# Designing a minibinder for a Nocardia thioredoxin

A phenylalanine on a short helical stretch, with an aspartate beside it and another farther along the chain, marks this site on thiol reductase thioredoxin from Nocardia arthritidis.

Target sequence: MSDLCPVRRWQPDRGWETDMALKSVTNQSFDFDVLASDMPVAVHFYADWSEPCTRIGPILEAIARDYGDQLGVVRLNIDQNPATAKKYGVVDVPTINVYRGGEVVKTIVGAKPKAAIERELSPFIDLP

Starting minibinder, 86 residues: EEEEEESEEDRRFARKVMRPFIRLYREVLKDDRGPEFMRESKRILEMLKRAGYNRKALIKVARKINRLRRRFRRWRRRERRRRRRR

Backbone model:
Amino acid sequence: MSDLCPVRRWQPDRGWETDMALKSVTNQSFDFDVLASDMPVAVHFYADWSEPCTRIGPILEAIARDYGDQLGVVRLNIDQNPATAKKYGVVDVPTINVYRGGEVVKTIVGAKPKAAIERELSPFIDLP
Amino acid sequence: EEEEEESEEDRRFARKVMRPFIRLYREVLKDDRGPEFMRESKRILEMLKRAGYNRKALIKVARKINRLRRRFRRWRRRERRRRRRR
């Protein structure tokens, strides 16, 4: 299953164009998109006001592109989905929780360098 | 009041689980060469009936549906390659 969803982005020289961004999950979709998944899913808890989250997004997009058949990668806006953020005790952003079988099996708090994020996620993916 | 609202939300979730399963089940029925997938599909259907609108049970069944769908599509892709070589 692809963890990237097409989004429309304006291009001055081509008009609207489709780009690939992480699938967003919500309070209503979380149980189906994350907890019901048959593979592990990394959830990026983020907020629009958090600049460190802008560094984490591209890292996770690359992982979703390269390893999406092994690890689901989605994102959740904590301001728009406070019930889920509260349920899992997410107070700092960025936070990455990895879910497997309906349970949190890994938590990465804060904006870590790319190598650190890849190292923390390596148990769930086959890196070259 | 809370029961009625929860019932509607639970019905929506059940439909969200059921729809992709019905699509998968129809694909499995067309292909006589996968009897293991047929048996597992029937087992999942019984699990869905027992789950009713229970959210926790439906999540567990949905996980099994997603696993079966991945296995069936992988198997079918291999079968198409095998048939083309003949």
């Amino acid at each position: 299953m692809s963890d990237l969803c097409p989004v429309r982005r304006w291009q001055p020289d081509r008009g609207w164009e489709t780009d690939m961004a992480l699938k967003s999950v919500t309070n209503q979709s979380f149980d189906f998109d994350v907890l019901a998944s048959d593979m592990p899913v990394a959830v990026h808890f983020y907020a629009d006001w958090s600049e460190p989250c802008t560094r984490i997004g591209p890292i996770l997009e690359a992982i979703a592109r390269d390893y999406g058949d092994q690890l689901g990668v989605v994102r959740l806006n904590i301001d728009q989905n406070p019930a889920t953020a509260k349920k899992y005790g997410v107070v700092d952003v960025p936070t990455i929780n990895v879910y497997r079988g309906g349970e949190v099996v890994k938590t990465i708090v804060g904006a870590k360098p790319k190598a650190a994020i890849e190292r923390e996620l390596s148990p769930f993916i086959d890196l070259p | 009041e809370e029961e009625e609202e929860e019932s509607e939300e639970d019905r929506r979730f059940a439909r969200k689980v059921m729809r992709p399963f019905i699509r998968l089940y129809r694909e499995v029925l067309k292909d006589d060469r996968g009897p293991e997938f047929m048996r597992e599909s029937k087992r999942i259907l019984e699990m869905l009936k027992r789950a009713g609108y229970n959210r926790k049970a439906l999540i567990k069944v949905a996980r099994k549906i997603n696993r079966l769908r991945r296995r069936f599509r992988r198997w079918r892709r291999r079968e198409r390659r095998r048939r083309r070589r003949r």

All structures and binding outcomes here come from computer models, not measurements.

At the start, Phe13, Lys16 and Val17 on the binder's helix 1 lie against target Phe32, and Phe13 also meets target Asp31. On helix 3, binder Arg55, Ile59, Arg63, Asn66, Arg67 and Arg70 follow the target from Asp31 to the loop around Asp38. Each mutant is made from, and compared with, the best design so far, called the working design.

## K16M and P20L

What happens when methionine and leucine enter helix 1?

Prediction: The mutant binds much more tightly. Binder Met16 keeps the lysine's contact with target Phe32, while Leu20 rests against a ring that proline only grazed. A more hydrophobic surround probably suits Phe32, and removing proline may steady the helix, though the two contributions cannot be separated. Both replacements enter the working design.

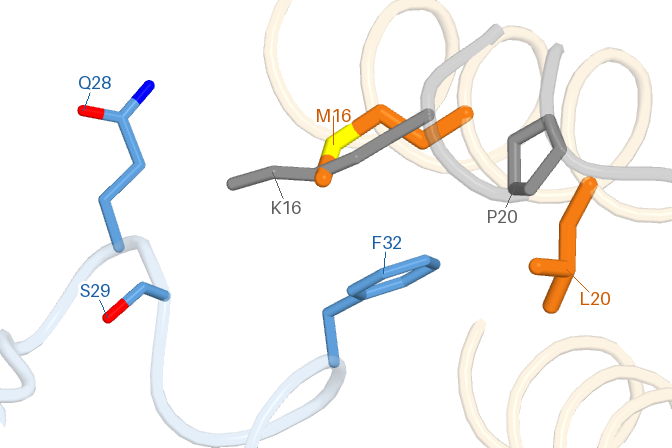
K16M and P20L near target Gln28, Ser29 and Phe32, with old side chains gray, new ones orange and target residues blue. Here and below, any dashes link polar atoms that lie close in one sampled model; the text follows the consensus of the predictions, so the two can differ.

## F13Y and R63W

How do tyrosine on helix 1 and tryptophan on helix 3 fare?

Prediction: Binding is much weaker, with no reliable bound structure. In the working design, Phe13 touches target Asp31 and Phe32. Binder Arg63 hydrogen-bonds to the backbone of target Leu35 and contacts Ala36, Ser37, Asp38 and Gly101. Rigid tryptophan may fit this surface poorly, and tyrosine adds a hydroxyl to accommodate.

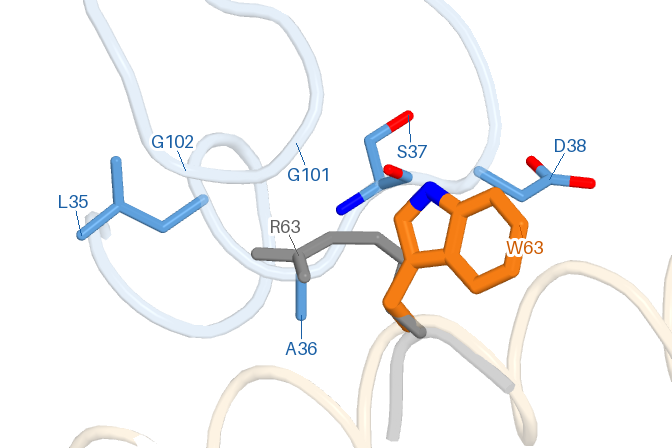
R63W beside target Leu35 to Asp38, Gly101 and Gly102.

## I59E and N66D

What do two acidic residues do on helix 3?

Prediction: This mutant binds far more weakly and cannot be placed with confidence. Binder Ile59 ordinarily covers target Asp31, Leu35 and Ala36, while binder Asn66 hydrogen-bonds to the backbone of target Ala36 and touches Asp38. The target's aspartates plausibly repel the new carboxylates.

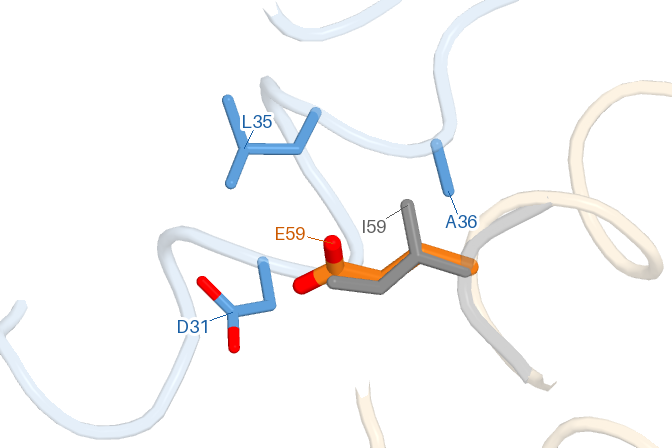
I59E laid onto the working design's pose, with target Asp31, Leu35 and Ala36.

## F13H and M16F

What if helix 1 carries histidine at 13 and phenylalanine at 16?

Prediction: Much weaker binding follows. Both original side chains touch target Phe32, but the new contacts are uncertain. Histidine is more polar than phenylalanine, and a ring at 16 may adapt less readily than methionine.

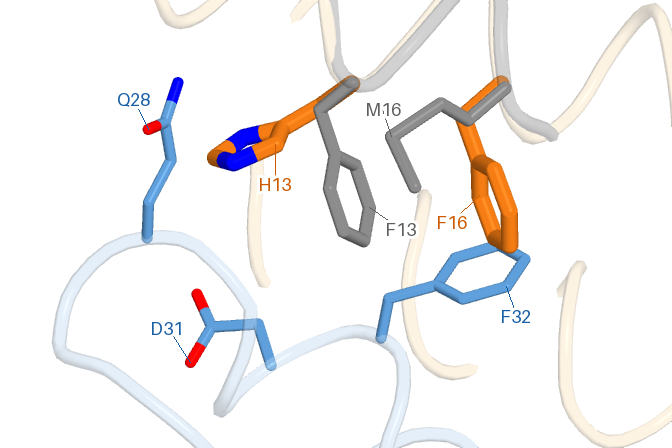
F13H and M16F overlaid on the working design's pose, with target Gln28, Asp31 and Phe32.

## L24T and R67S

What comes of a small hydroxyl-bearing residue on each of helices 1 and 3?

Prediction: The mutant binds more tightly. Binder position 24 has no lasting target contact as either leucine or threonine, and Ser67 touches target Asp38 as arginine did. The contacts do not explain the gain. Both replacements join the working design.

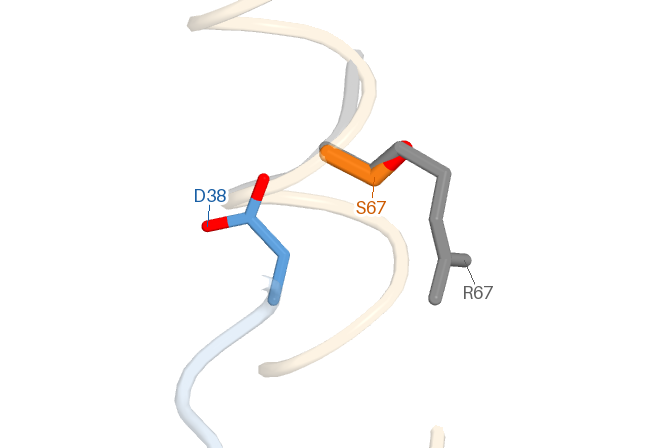
R67S next to target Asp38.

## R63S and R70K

How does helix 3 respond when two arginines become serine and lysine?

Prediction: Binding weakens greatly, and no dependable pose emerges. Serine is probably too short to span the target residues that binder Arg63 reaches. Binder Arg70 forms a salt bridge with target Asp38, and lysine keeps the charge but perhaps not the geometry.

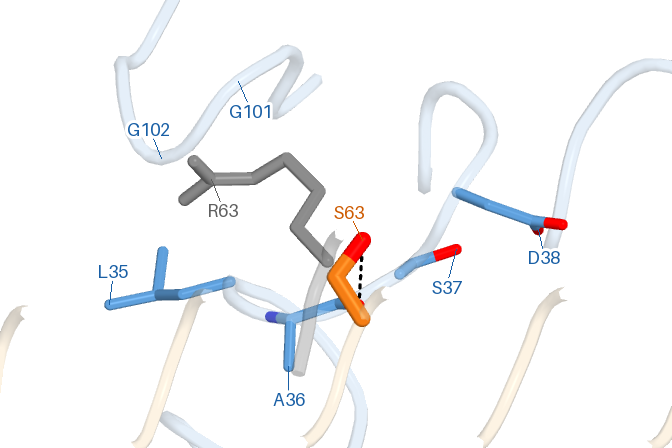
R63S with target Leu35 to Asp38, Gly101 and Gly102.

## F13I and M16F

What if isoleucine at 13 accompanies phenylalanine at 16?

Prediction: The mutant binds much more weakly, its placement unresolved. Both binder positions that meet target Phe32 remain hydrophobic, which suggests that shape matters as well as nonpolar character.

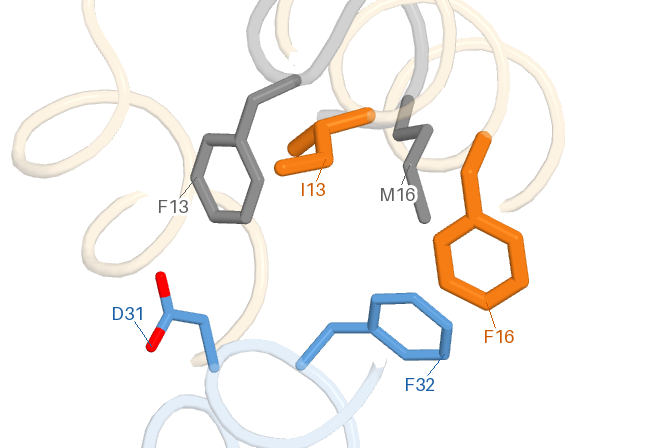
F13I and M16F near target Asp31 and Phe32.

## F13K and R63H

What is the effect of lysine at 13 with histidine at 63?

Prediction: Binding is far weaker, with no trustworthy pose. Lysine removes the binder's aromatic partner for target Phe32, and histidine probably lacks the reach of arginine across target Leu35 to Asp38.

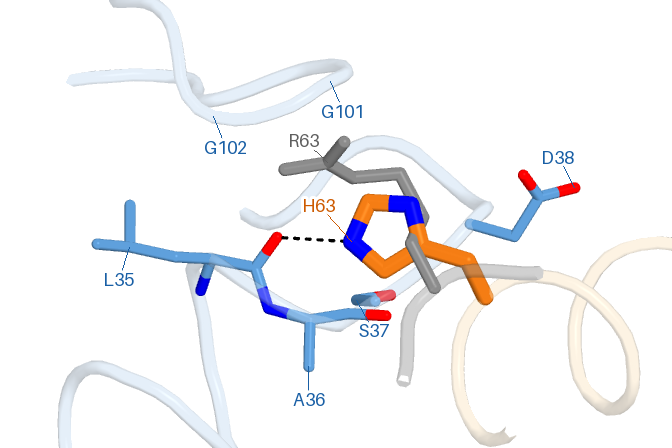
R63H alongside target Leu35 to Asp38, Gly101 and Gly102.

## L20A and N66D

How does alanine on helix 1 combine with aspartate on helix 3?

Prediction: The mutant binds much more weakly, and its contacts cannot be assigned. Alanine likely falls short of target Phe32, which binder Leu20 touches. Unlike asparagine, a charged aspartate side chain cannot donate a hydrogen bond to the backbone of target Ala36.

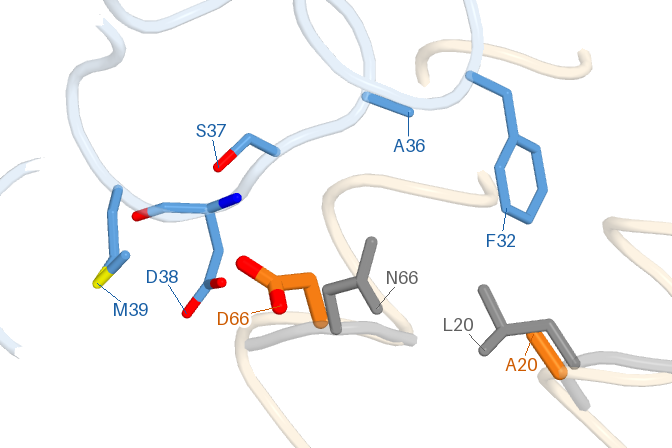
N66D and L20A laid onto the working design's pose, with target Phe32 and Ala36 to Met39.

## L20R and N66D

What if arginine takes position 20 alongside that aspartate?

Prediction: Binding is again far weaker, without a reliable pose. Arginine puts a charge where binder Leu20 meets target Phe32. However, every mutant containing N66D shares this outcome, so repulsion from target Asp38 could be a common cause.

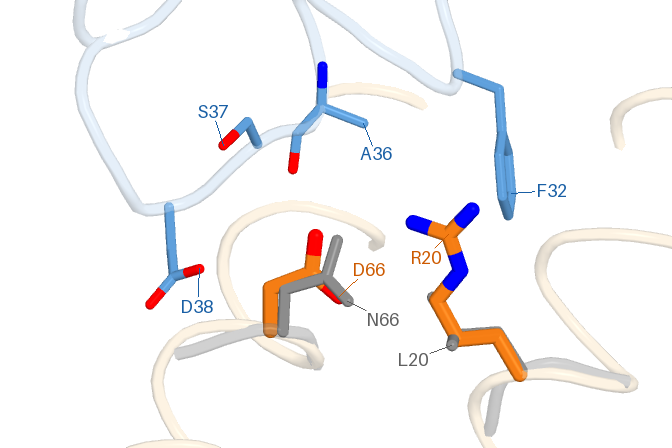
N66D and L20R overlaid on the working design's pose, with target Phe32 and Ala36 to Asp38.

## S67R and R70K

What happens when arginine returns to 67 and lysine takes 70?

Prediction: The mutant binds much more weakly. The salt bridge to target Asp38 disappears, and binder Lys70 only brushes target Asp38, Met39 and Asp69. Binder Arg67 scarcely reaches Asp38, while binder Arg63 loses contact with target Ser37 and Asp38. Since earlier designs keep those contacts with Arg67 present, R70K is the likelier cause.

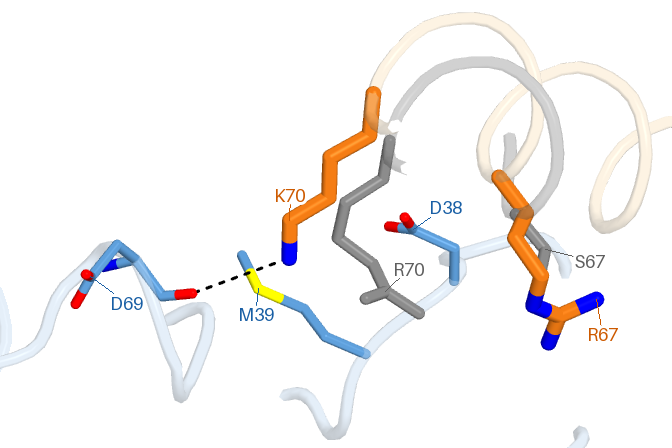
R70K and S67R near target Asp38, Met39 and Asp69.

## R63E and S67V

How do glutamate and valine fare on helix 3?

Prediction: Binding weakens sharply, leaving the complex ill-defined. Both binder positions ordinarily touch target Asp38. Reversing the charge at 63 probably repels it, and valine offers it no polar group.

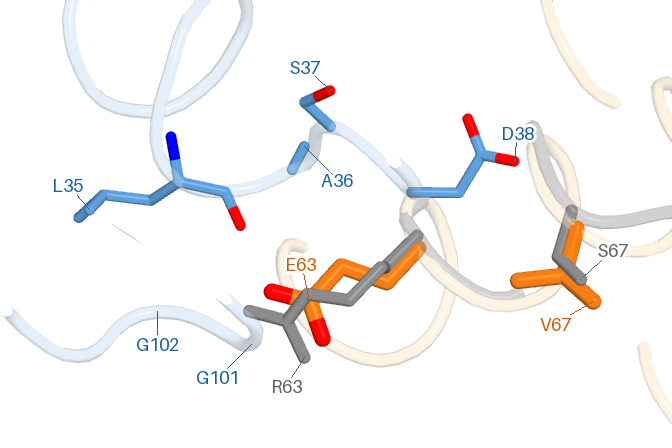
R63E and S67V laid onto the working design's pose, with target Leu35 to Asp38, Gly101 and Gly102.

## F13L and A62G

What follows from leucine on helix 1 and glycine on helix 3?

Prediction: This mutant binds far more weakly. Binder Leu13 still meets target Asp31 and Phe32, and Gly62, like alanine, just grazes target Ala36. Binder Arg63 gains a backbone-to-backbone hydrogen bond with Ala36 but loses target Ser37, and binder Arg55 comes near the like charge of target Lys87. That repulsion, the missing ring or a more flexible helix could each contribute.

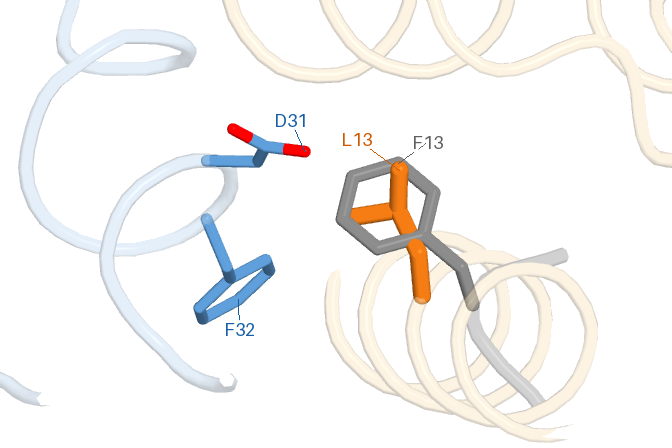
F13L against target Asp31 and Phe32.

## F13T and M16H

What do threonine and histidine bring to helix 1?

Prediction: Binding is much weaker. Both still touch target Phe32, but binder position 13 loses target Asp31, and binder Leu20 loses Phe32. The more polar pair seems to enclose the ring less well.

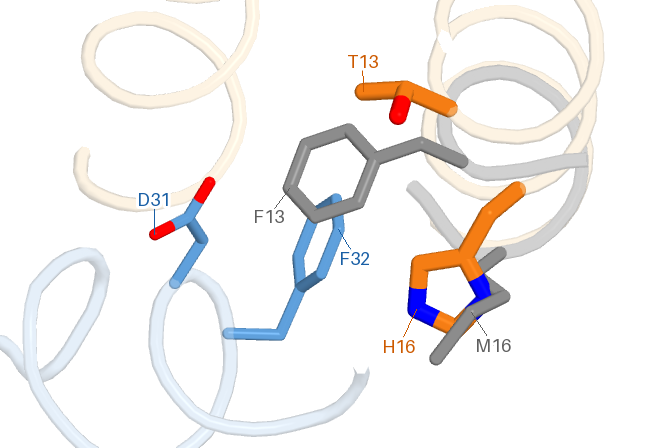
F13T and M16H beside target Asp31 and Phe32.

## R63H and S67R

What if histidine takes 63 while arginine appears one turn away?

Prediction: The mutant binds far more weakly and has no convincing pose. An arginine at 67, where the binder meets target Asp38, apparently cannot substitute for the broad contact and backbone hydrogen bond of Arg63.

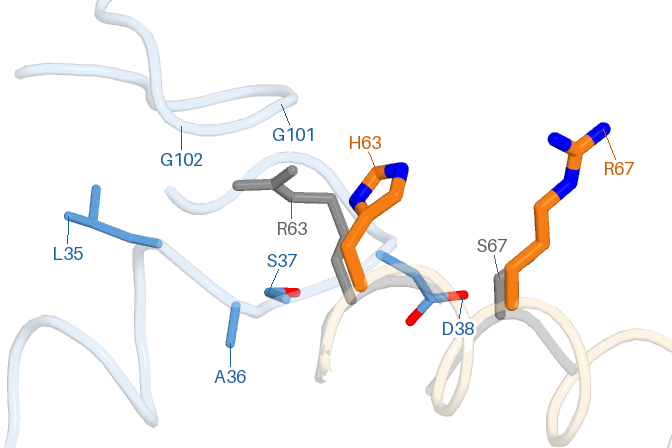
R63H and S67R overlaid on the working design's pose, with target Leu35 to Asp38, Gly101 and Gly102.

## F13L and A62R

How does leucine at 13 pair with arginine at 62?

Prediction: Much weaker binding results, with uncertain placement. The binder gives up its ring against target Phe32, and arginine may crowd the spot where binder Ala62 lightly touches target Ala36.

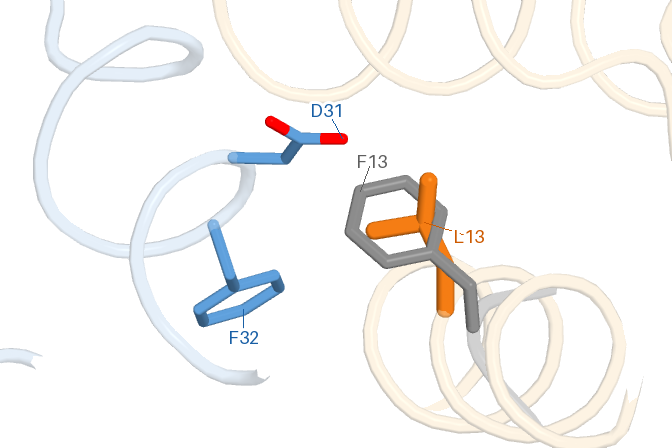
F13L laid onto the working design's pose, with target Asp31 and Phe32.

## F13K and R55H

What happens with lysine on helix 1 and histidine on helix 3?

Prediction: The mutant binds much more weakly, with no dependable structure. Binder Arg55 normally forms a salt bridge with target Asp31, which mostly neutral histidine is unlikely to keep. Lysine also removes the aromatic contact with target Phe32.

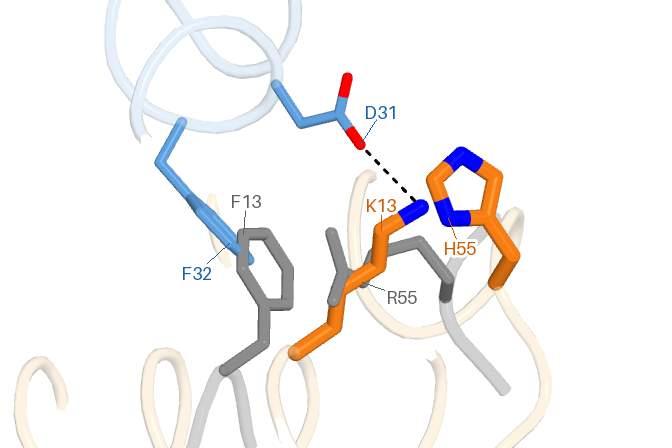
F13K and R55H near target Asp31 and Phe32.

## K16M, P20L, L24T and R67S together

The best design carries these four replacements. It is predicted to bind much more tightly than the start, with a confidently modelled interface.

Final sequence: EEEEEESEEDRRFARMVMRLFIRTYREVLKDDRGPEFMRESKRILEMLKRAGYNRKALIKVARKINSLRRRFRRWRRRERRRRRRR

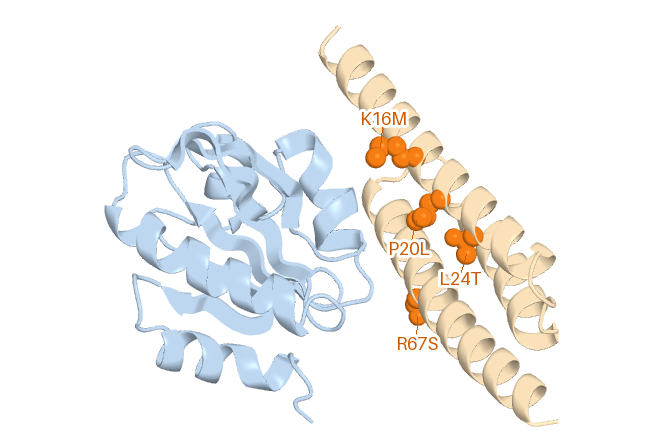
The final complex, target pale blue and binder pale orange, with side chains that differ from the start as orange spheres.

## What this target wants

The predictions favor hydrophobic side chains around target Phe32, supplied by binder Phe13, Met16 and Leu20, with binder Ile59 covering target Leu35 and Ala36. They also favor arginines at binder positions 55 and 70, paired with target Asp31 and Asp38. Between these, binder Arg63 and Asn66 hydrogen-bond to the target backbone, and serine suffices at 67.

Because replacements come in pairs, each position's preference is an inference. On that basis, the predictions argue against acidic residues at binder positions 59, 63 and 66, shorter substitutes for the three interface arginines, and glycine or arginine at 62. On helix 1, they favor keeping phenylalanine at 13, avoiding rings at 16, and choosing leucine over a small or charged residue at 20.